# Fitting an antibody to the arsenic resistance regulator ArsR1

A single tryptophan, the only one in the target sequence, sits on a strand within a binding site built from helices, strands and loops. The target is the arsenic resistance transcriptional regulator ArsR1 from Fundidesulfovibrio, and the binder is an antibody Fv. All structures and binding effects here are computed, and none was measured experimentally.

Target sequence: MKSFPSLFKALSDETRLRIVHLLADGELCVCDLTHALEMPQSTISRHLAHLKNAGLVSDRRHKTWAFYRLADDAPPLAREIVDTLTRHMKTVEPARKDLAALGKYRCCPDRNCEQPPKRGGRS

Starting antibody: VH: EVKLVESEGGLVQPGSSMKFSCTASGFYFYMAWMAWVRQVPGKGLEWVANIDSDGDTTDYLDSLKSRFIISRDNAKNILYLQMSSLKSEDTATYYCARRAVHGYFAYWGQGTTLTVSS VL: DIVMTQSQKFMSTSVGDRVSVTCKASQNVDNFLAWYQQKPGQSPKALIYSAFIQVSGVPDRFTGSGSGTDFTLTINNVQSEDLAYFCQQSFTVPLTFGGGTKLEIK

This is the structural model for those sequences.
């Protein structure tokens, strides 16, 4: 993975910028992100995979749930860019709407946030 | 490192007013729902008020909403609690807290003690 | 208002034991239930949210279970610093806490 070009490529998408912004305040599950961004779970999961492959986010599992956060071991440049981006996004209209939606969202009561496939599923 | 530092408490007489501030650092304050929670000696923890990230939505314990006002200054990263018509039952340690998306209080300040006594 | 009841105010235990702290809600709160630890002179610290999800960085010896109205915090390998535990519902305002359970370590 190329360090700097991969970083900028990962951040050159509106949805991924919005995801990175929401994760700046702490870890979230896929359900949190789908609600805040008003996008399908499959779309959110694809963008999270891209961010993870670029080294910008990491995940942890707790039972059947996956939680995403900004990677603790991200390069210093990546952390500085994300920090700068986050401070400038506070007045951007899509980012403000995302925060409002996230703040009003209740976590999934039945544990149906993103789960690993159990049996090969649909390809 | 997340820090929440409440302003100095004090001893006041019943009927007085007081304002607490809480200075936040180490996280993006403008993104966070914030709260005040108080701990009454021997009674335990009692939620006082919430405020959303922009200050547009506030919730209060019903018994307090005529006397207490939660507010915030996102430019200065400060949370406020204005308290008026204070009563002896308002004696407590007051905590500034950051509320997580799932409704729990992820970070707490060190607490500041208000004593209301004649 | 939803009353949170921790019927066990005090529990005697020893270092290394397993203990279960219970919490009962007066109404269904689904899984919107958190557990906190508080040491003397300190502010509360979150351990568990959504009934069973460990807060990041919390030791695995703390586990939560239950849903609806009945909840349990299980503490494995009790340490000498494990002192007081509170539950809290986040299903609806007003947000309410249990009265707490204090461990007496022998």

The prefixes H: and L: mark the antibody's heavy and light chains, each numbered sequentially. Residues without a prefix belong to the target. Each variant is made from, and compared with, the best design so far.

## 1. H:Tyr30Leu, H:Val101Pro and L:Tyr49Ser

In CDR-H1, H:Tyr30 hydrogen-bonds to His21 and the Thr86 backbone and rests against Lys90 and Leu99. H:Val101, in CDR-H3, meets Leu28 and Leu102, while framework residue L:Tyr49 only grazes the target.

The replacements are predicted to destabilize the complex severely. No reliable pose emerges. Leucine cannot make tyrosine's side-chain hydrogen bonds and proline restricts the backbone, so either could contribute.

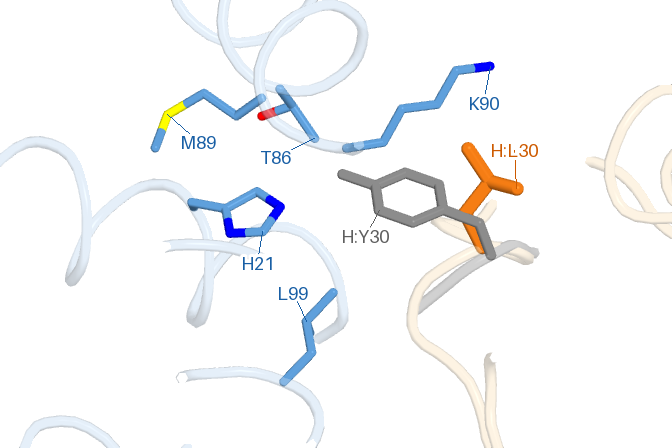
H:Tyr30Leu is overlaid on the earlier pose near His21, Thr86 and Lys90, with the old side chain gray, the new one orange and target residues blue. Here and below, any dashes link polar atoms that lie close in one sampled model; a bond that most other predictions lack is treated as absent in the text.

## 2. H:Tyr28Ile, H:Ser53Leu and L:Phe52Gln

H:Tyr28, in CDR-H1, lies against Ala24, Asp83 and Thr86 and hydrogen-bonds to Asp83. H:Ser53 brushes Leu99. In CDR-L2, L:Phe52 contacts His62, Lys63 and Trp65.

Binding is predicted to diminish sharply, and the antibody cannot be placed with confidence. Removing two aromatic rings may sacrifice too much packing surface.

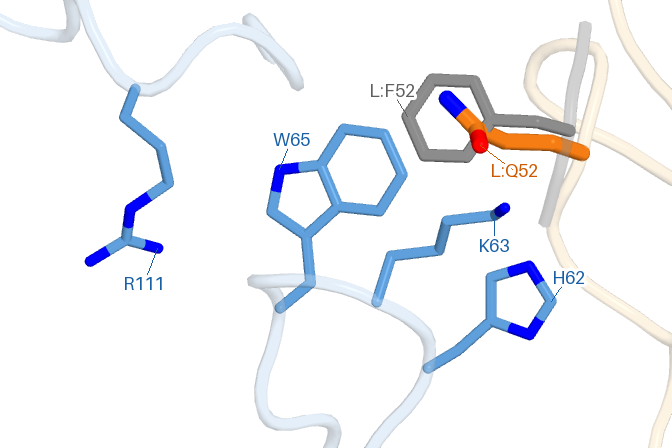
L:Phe52Gln is shown with His62, Lys63 and Trp65.

## 3. H:Tyr28Arg, H:Tyr30Asp and H:Arg98Tyr

Both tyrosines lean on the helix carrying Thr86. H:Arg98, in CDR-H3, forms a salt bridge with Asp25 and a hydrogen bond to its backbone.

This combination is expected to hurt. The pose is uncertain, but burying new charges while giving up a salt bridge is a plausible cost.

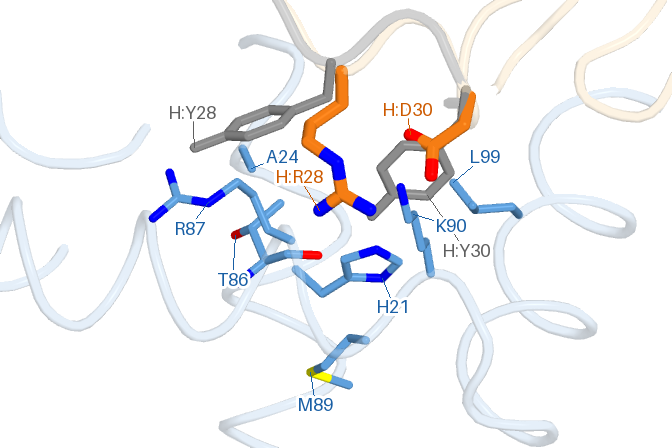
H:Tyr28Arg and H:Tyr30Asp are overlaid on the earlier pose near His21, Ala24, Thr86 and Lys90.

## 4. H:Tyr30Phe and L:Asn31Asp

H:Tyr30 loses the hydroxyl that lets its side chain hydrogen-bond. L:Asn31, which touches Pro109 from CDR-L1, becomes acidic.

These modest changes are predicted to impair binding greatly, leaving no trustworthy pose. H:30 may need a polar group, although the new light-chain charge could also be responsible.

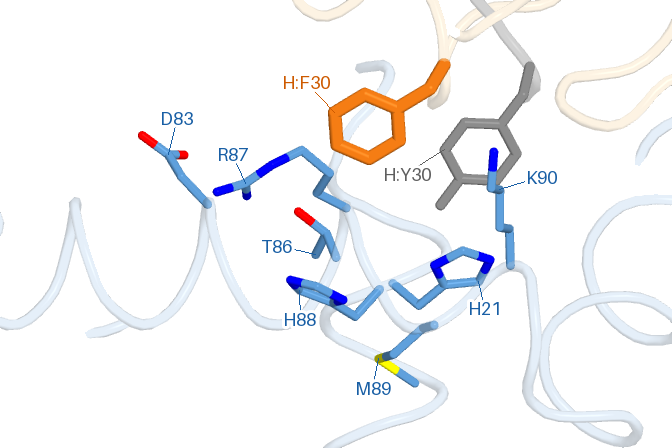
H:Tyr30Phe is shown with His21, Thr86, Arg87 and Lys90.

## 5. H:Tyr30His and L:Val93Leu

H:Tyr30 spans His21, Thr86, Lys90 and Leu99, whereas L:Val93, in CDR-L3, has no lasting target contact.

The pair is predicted to improve binding and is carried forward. The pose shifts: H:His30 hydrogen-bonds to Thr86, packs against Thr86 and Arg87, and makes a backbone hydrogen bond with Lys90. H:Tyr28 loses its hydrogen bond to Asp83 but reaches Leu70 and Val82. A compact polar ring probably suits this helix, though the effect of L:Leu93, still out of contact, is not separated.

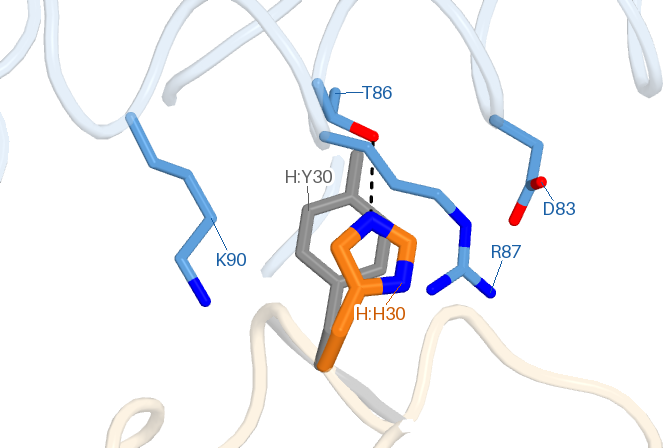
H:Tyr30His is shown near Thr86, Arg87 and Lys90, with the old binder overlaid on the new pose.

## 6. H:Trp33Thr and L:Val55Ala

H:Trp33, in CDR-H1, now lies against Arg106, and L:Val55 only skims Arg60.

Shrinking both is predicted to diminish binding. H:Thr33 scarcely reaches Asp25, and L:Ala55 remains marginal. L:Phe32 picks up Arg106, but perhaps does not make up for the lost tryptophan surface.

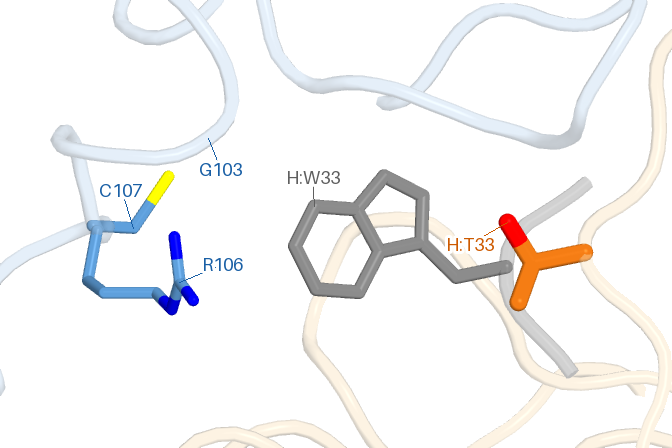
H:Trp33Thr is shown with Gly103, Arg106 and Cys107.

## 7. H:Tyr28Val, H:Arg98Asp and L:Phe32Tyr

H:Tyr28 covers Ala24, Leu70, Val82 and Asp83. H:Arg98 hydrogen-bonds to the Asp25 backbone, and L:Phe32 rests on Pro109.

The complex is predicted to be strongly destabilized, and no dependable pose is found. Valine may underfill the largely nonpolar patch, and the new aspartate could repel Asp25.

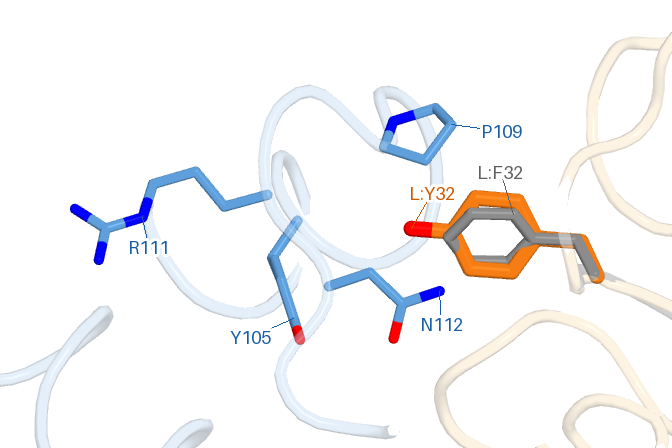
L:Phe32Tyr is overlaid on the earlier pose near Tyr105, Pro109 and Arg111.

## 8. H:His30Trp, L:Ser50Thr and L:Ile53Asp

H:His30 engages Thr86, Arg87 and Lys90. In CDR-L2, L:Ser50 touches Glu114, and L:Ile53 sits against His62 and Phe67.

Together these are expected to hurt badly. With the placement unresolved, the reasons are tentative: tryptophan may crowd the helix, and aspartate is a poor partner for Phe67.

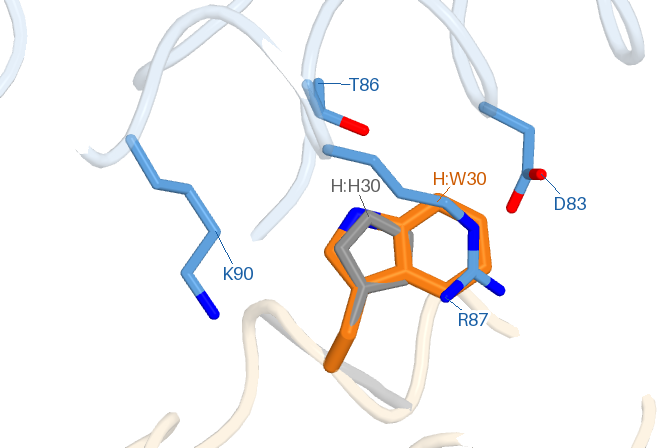
H:His30Trp is overlaid on the earlier pose near Thr86, Arg87 and Lys90.

## 9. H:Met31Leu and H:Ala100His

H:Met31, in CDR-H1, reaches His21, Ala24, Thr86, Lys90 and Leu99. H:Ala100, in CDR-H3, makes a backbone hydrogen bond with Arg106.

The variant is predicted to impair binding substantially. In a shifted pose, H:Leu31 loses Ala24 and Leu99, while H:His100 hydrogen-bonds to the Glu27 backbone. Branched leucine may fit between the helices less well than flexible methionine.

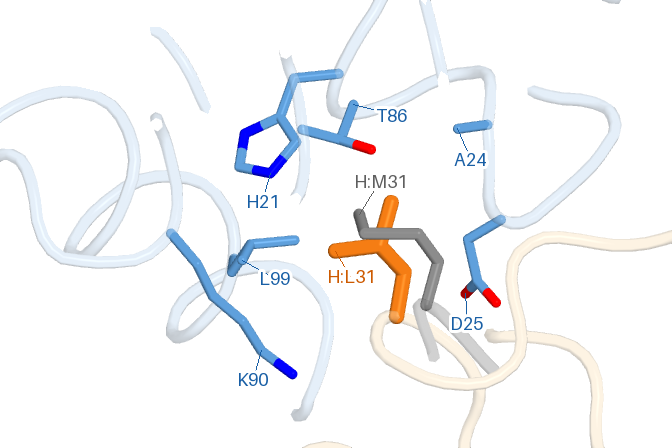
H:Met31Leu is shown with His21, Ala24, Thr86, Lys90 and Leu99.

## 10. H:Tyr28Phe, H:Trp33Thr and L:Ser90Asp

H:Tyr28 occupies the patch around Leu70 and Val82, and H:Trp33 contacts Arg106. L:Ser90, in CDR-L3, has no steady partner.

These replacements are predicted to stabilize the complex, and all three are kept. The pose shifts, H:Phe28 retains the tyrosine's packing partners, and L:Asp90 forms salt bridges with Arg106 and Arg122. H:Thr33 again hardly touches the target. Since it also appeared in variant 6, the new charge pairing is a likelier source of the gain.

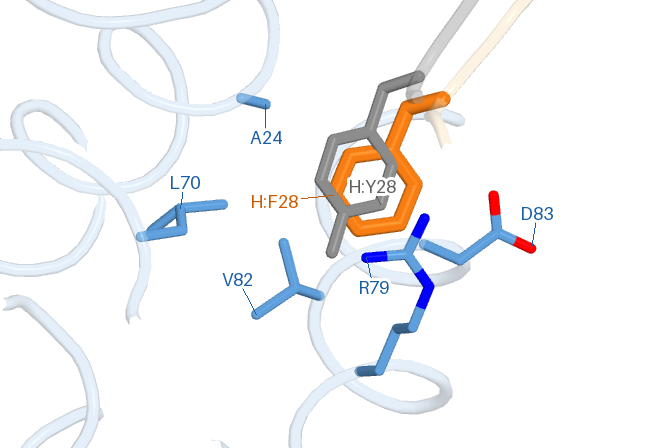
H:Tyr28Phe is shown with Ala24, Leu70, Val82 and Asp83.

## 11. H:Ala100His, L:Asn31Tyr and L:Phe32Arg

H:Ala100 now lacks a steady contact, while L:Asn31 and L:Phe32 both lie against Arg106.

The trio is predicted to boost binding and becomes the best design so far. H:His100 bonds to the Glu27 backbone, L:Tyr31 covers Cys108 and Pro109, and H:His102 gains a hydrogen bond to Arg106. L:Arg32 packs against Arg106 despite the like charges of that residue and Arg119. The added contacts may outweigh this repulsion. That H:His100 is accommodated here casts more suspicion on H:Met31Leu in variant 9.

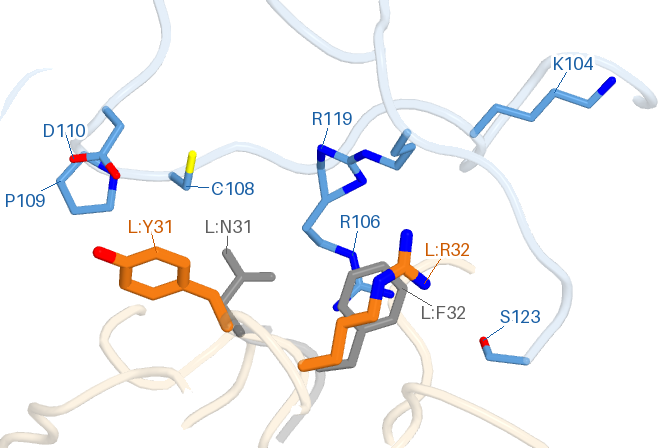
L:Phe32Arg and L:Asn31Tyr are shown with Arg106, Cys108, Pro109 and Arg119.

## 12. H:Phe28Gly, H:Asp59Tyr and H:Arg98Gln

H:Phe28 fills the Leu70 and Val82 patch. H:Asp59, in CDR-H2, forms a salt bridge with Arg122, and H:Arg98 now only grazes Asp25 and Gly26.

Binding is predicted to diminish steeply. The antibody adopts a different pose, in which H:Gly28 and H:Gln98 have no steady contacts and H:Tyr59 meets Cys107 and Cys108. Losing both a ring and a salt bridge probably undermines the earlier arrangement.

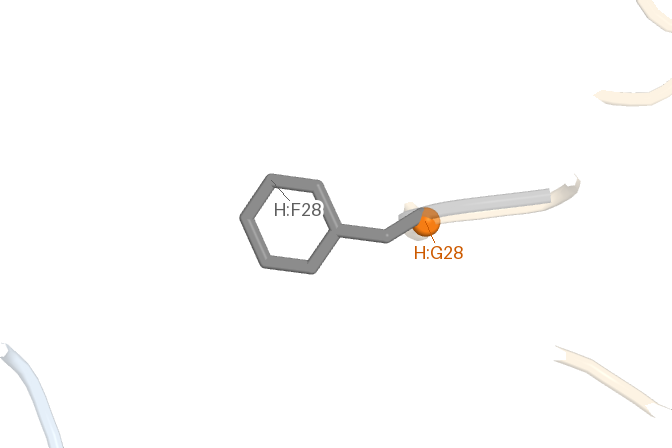
H:Phe28Gly is shown with the old binder overlaid on the new pose and no target residue close enough to draw.

## 13. H:His102Phe, L:Gln54Leu and L:Phe91Tyr

H:His102, in CDR-H3, hydrogen-bonds to Asp32 and Arg106. L:Gln54 makes backbone hydrogen bonds with Arg60 and His62, and L:Phe91 brushes Arg122.

This set is predicted to impair binding. H:Phe102 packs more widely, adding Leu28 and Gly103, but keeps only its backbone bond to Arg106. L:Leu54 loses the bond to His62, and L:Tyr91 makes no steady contact. Extra nonpolar surface apparently does not repay the lost hydrogen bonds.

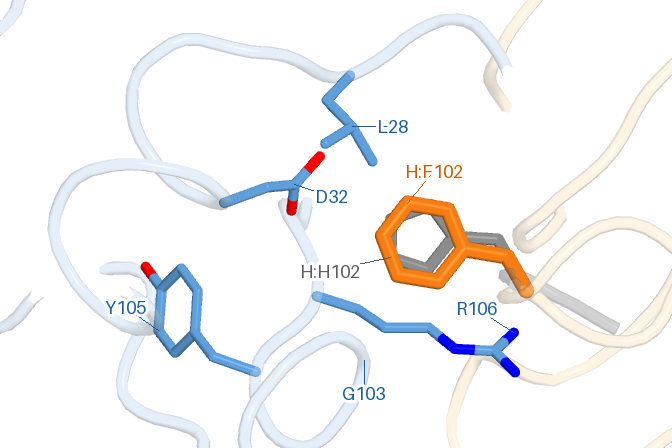
H:His102Phe is shown with Leu28, Asp32, Gly103 and Arg106.

## 14. H:Phe28Gln, H:Thr33Ser and L:Asp90Glu

H:Phe28 contacts Ala24, Leu70, Val82 and Asp83. H:Thr33 skims Asp25, and L:Asp90 pairs with Arg106.

The changes are predicted to destabilize the complex heavily, and no convincing pose remains. Polar glutamine probably suits the patch poorly, and the longer glutamate may misplace the salt bridge.

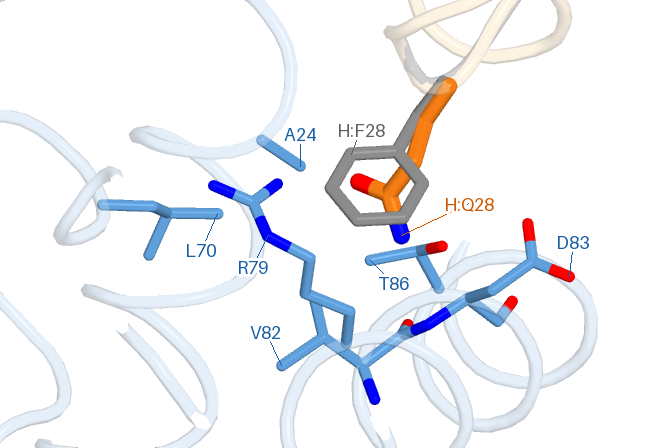
H:Phe28Gln is overlaid on the earlier pose near Ala24, Leu70, Val82 and Asp83.

## What ArsR1 wants from a binder

Variant 11 is the best design overall, with a confidently modelled interface and much better predicted binding than the start. It carries H:Tyr28Phe, H:Tyr30His, H:Trp33Thr, H:Ala100His, L:Asn31Tyr, L:Phe32Arg, L:Ser90Asp and L:Val93Leu.

Final antibody: VH: EVKLVESEGGLVQPGSSMKFSCTASGFFFHMATMAWVRQVPGKGLEWVANIDSDGDTTDYLDSLKSRFIISRDNAKNILYLQMSSLKSEDTATYYCARRHVHGYFAYWGQGTTLTVSS VL: DIVMTQSQKFMSTSVGDRVSVTCKASQNVDYRLAWYQQKPGQSPKALIYSAFIQVSGVPDRFTGSGSGTDFTLTINNVQSEDLAYFCQQDFTLPLTFGGGTKLEIK

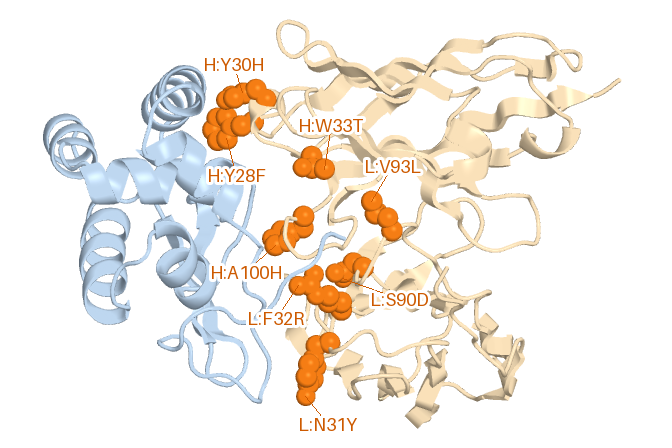
The whole final complex is shown with the target pale blue, the binder pale orange and side chains that differ from the start as orange spheres.

Every variant combined replacements, so individual preferences remain inferences. Against the helices, the predictions favor an aromatic ring at H:28, a compact hydrogen-bonding ring at H:30 and flexible methionine at H:31. Around the basic C-terminal region, they favor aspartates at L:90 and H:59 for Arg106 and Arg122, histidine at H:102 linking Asp32 and Arg106, and tyrosine at L:31 over Cys108 and Pro109. Nonpolar L:Phe52 and L:Ile53 cover the strand residues Trp65 and Phe67.

The predictions argue against non-aromatic residues at H:28, leucine at H:31, polar replacements at L:52 and L:53, and trading the hydrogen bonds of H:30 or H:102 for purely nonpolar packing.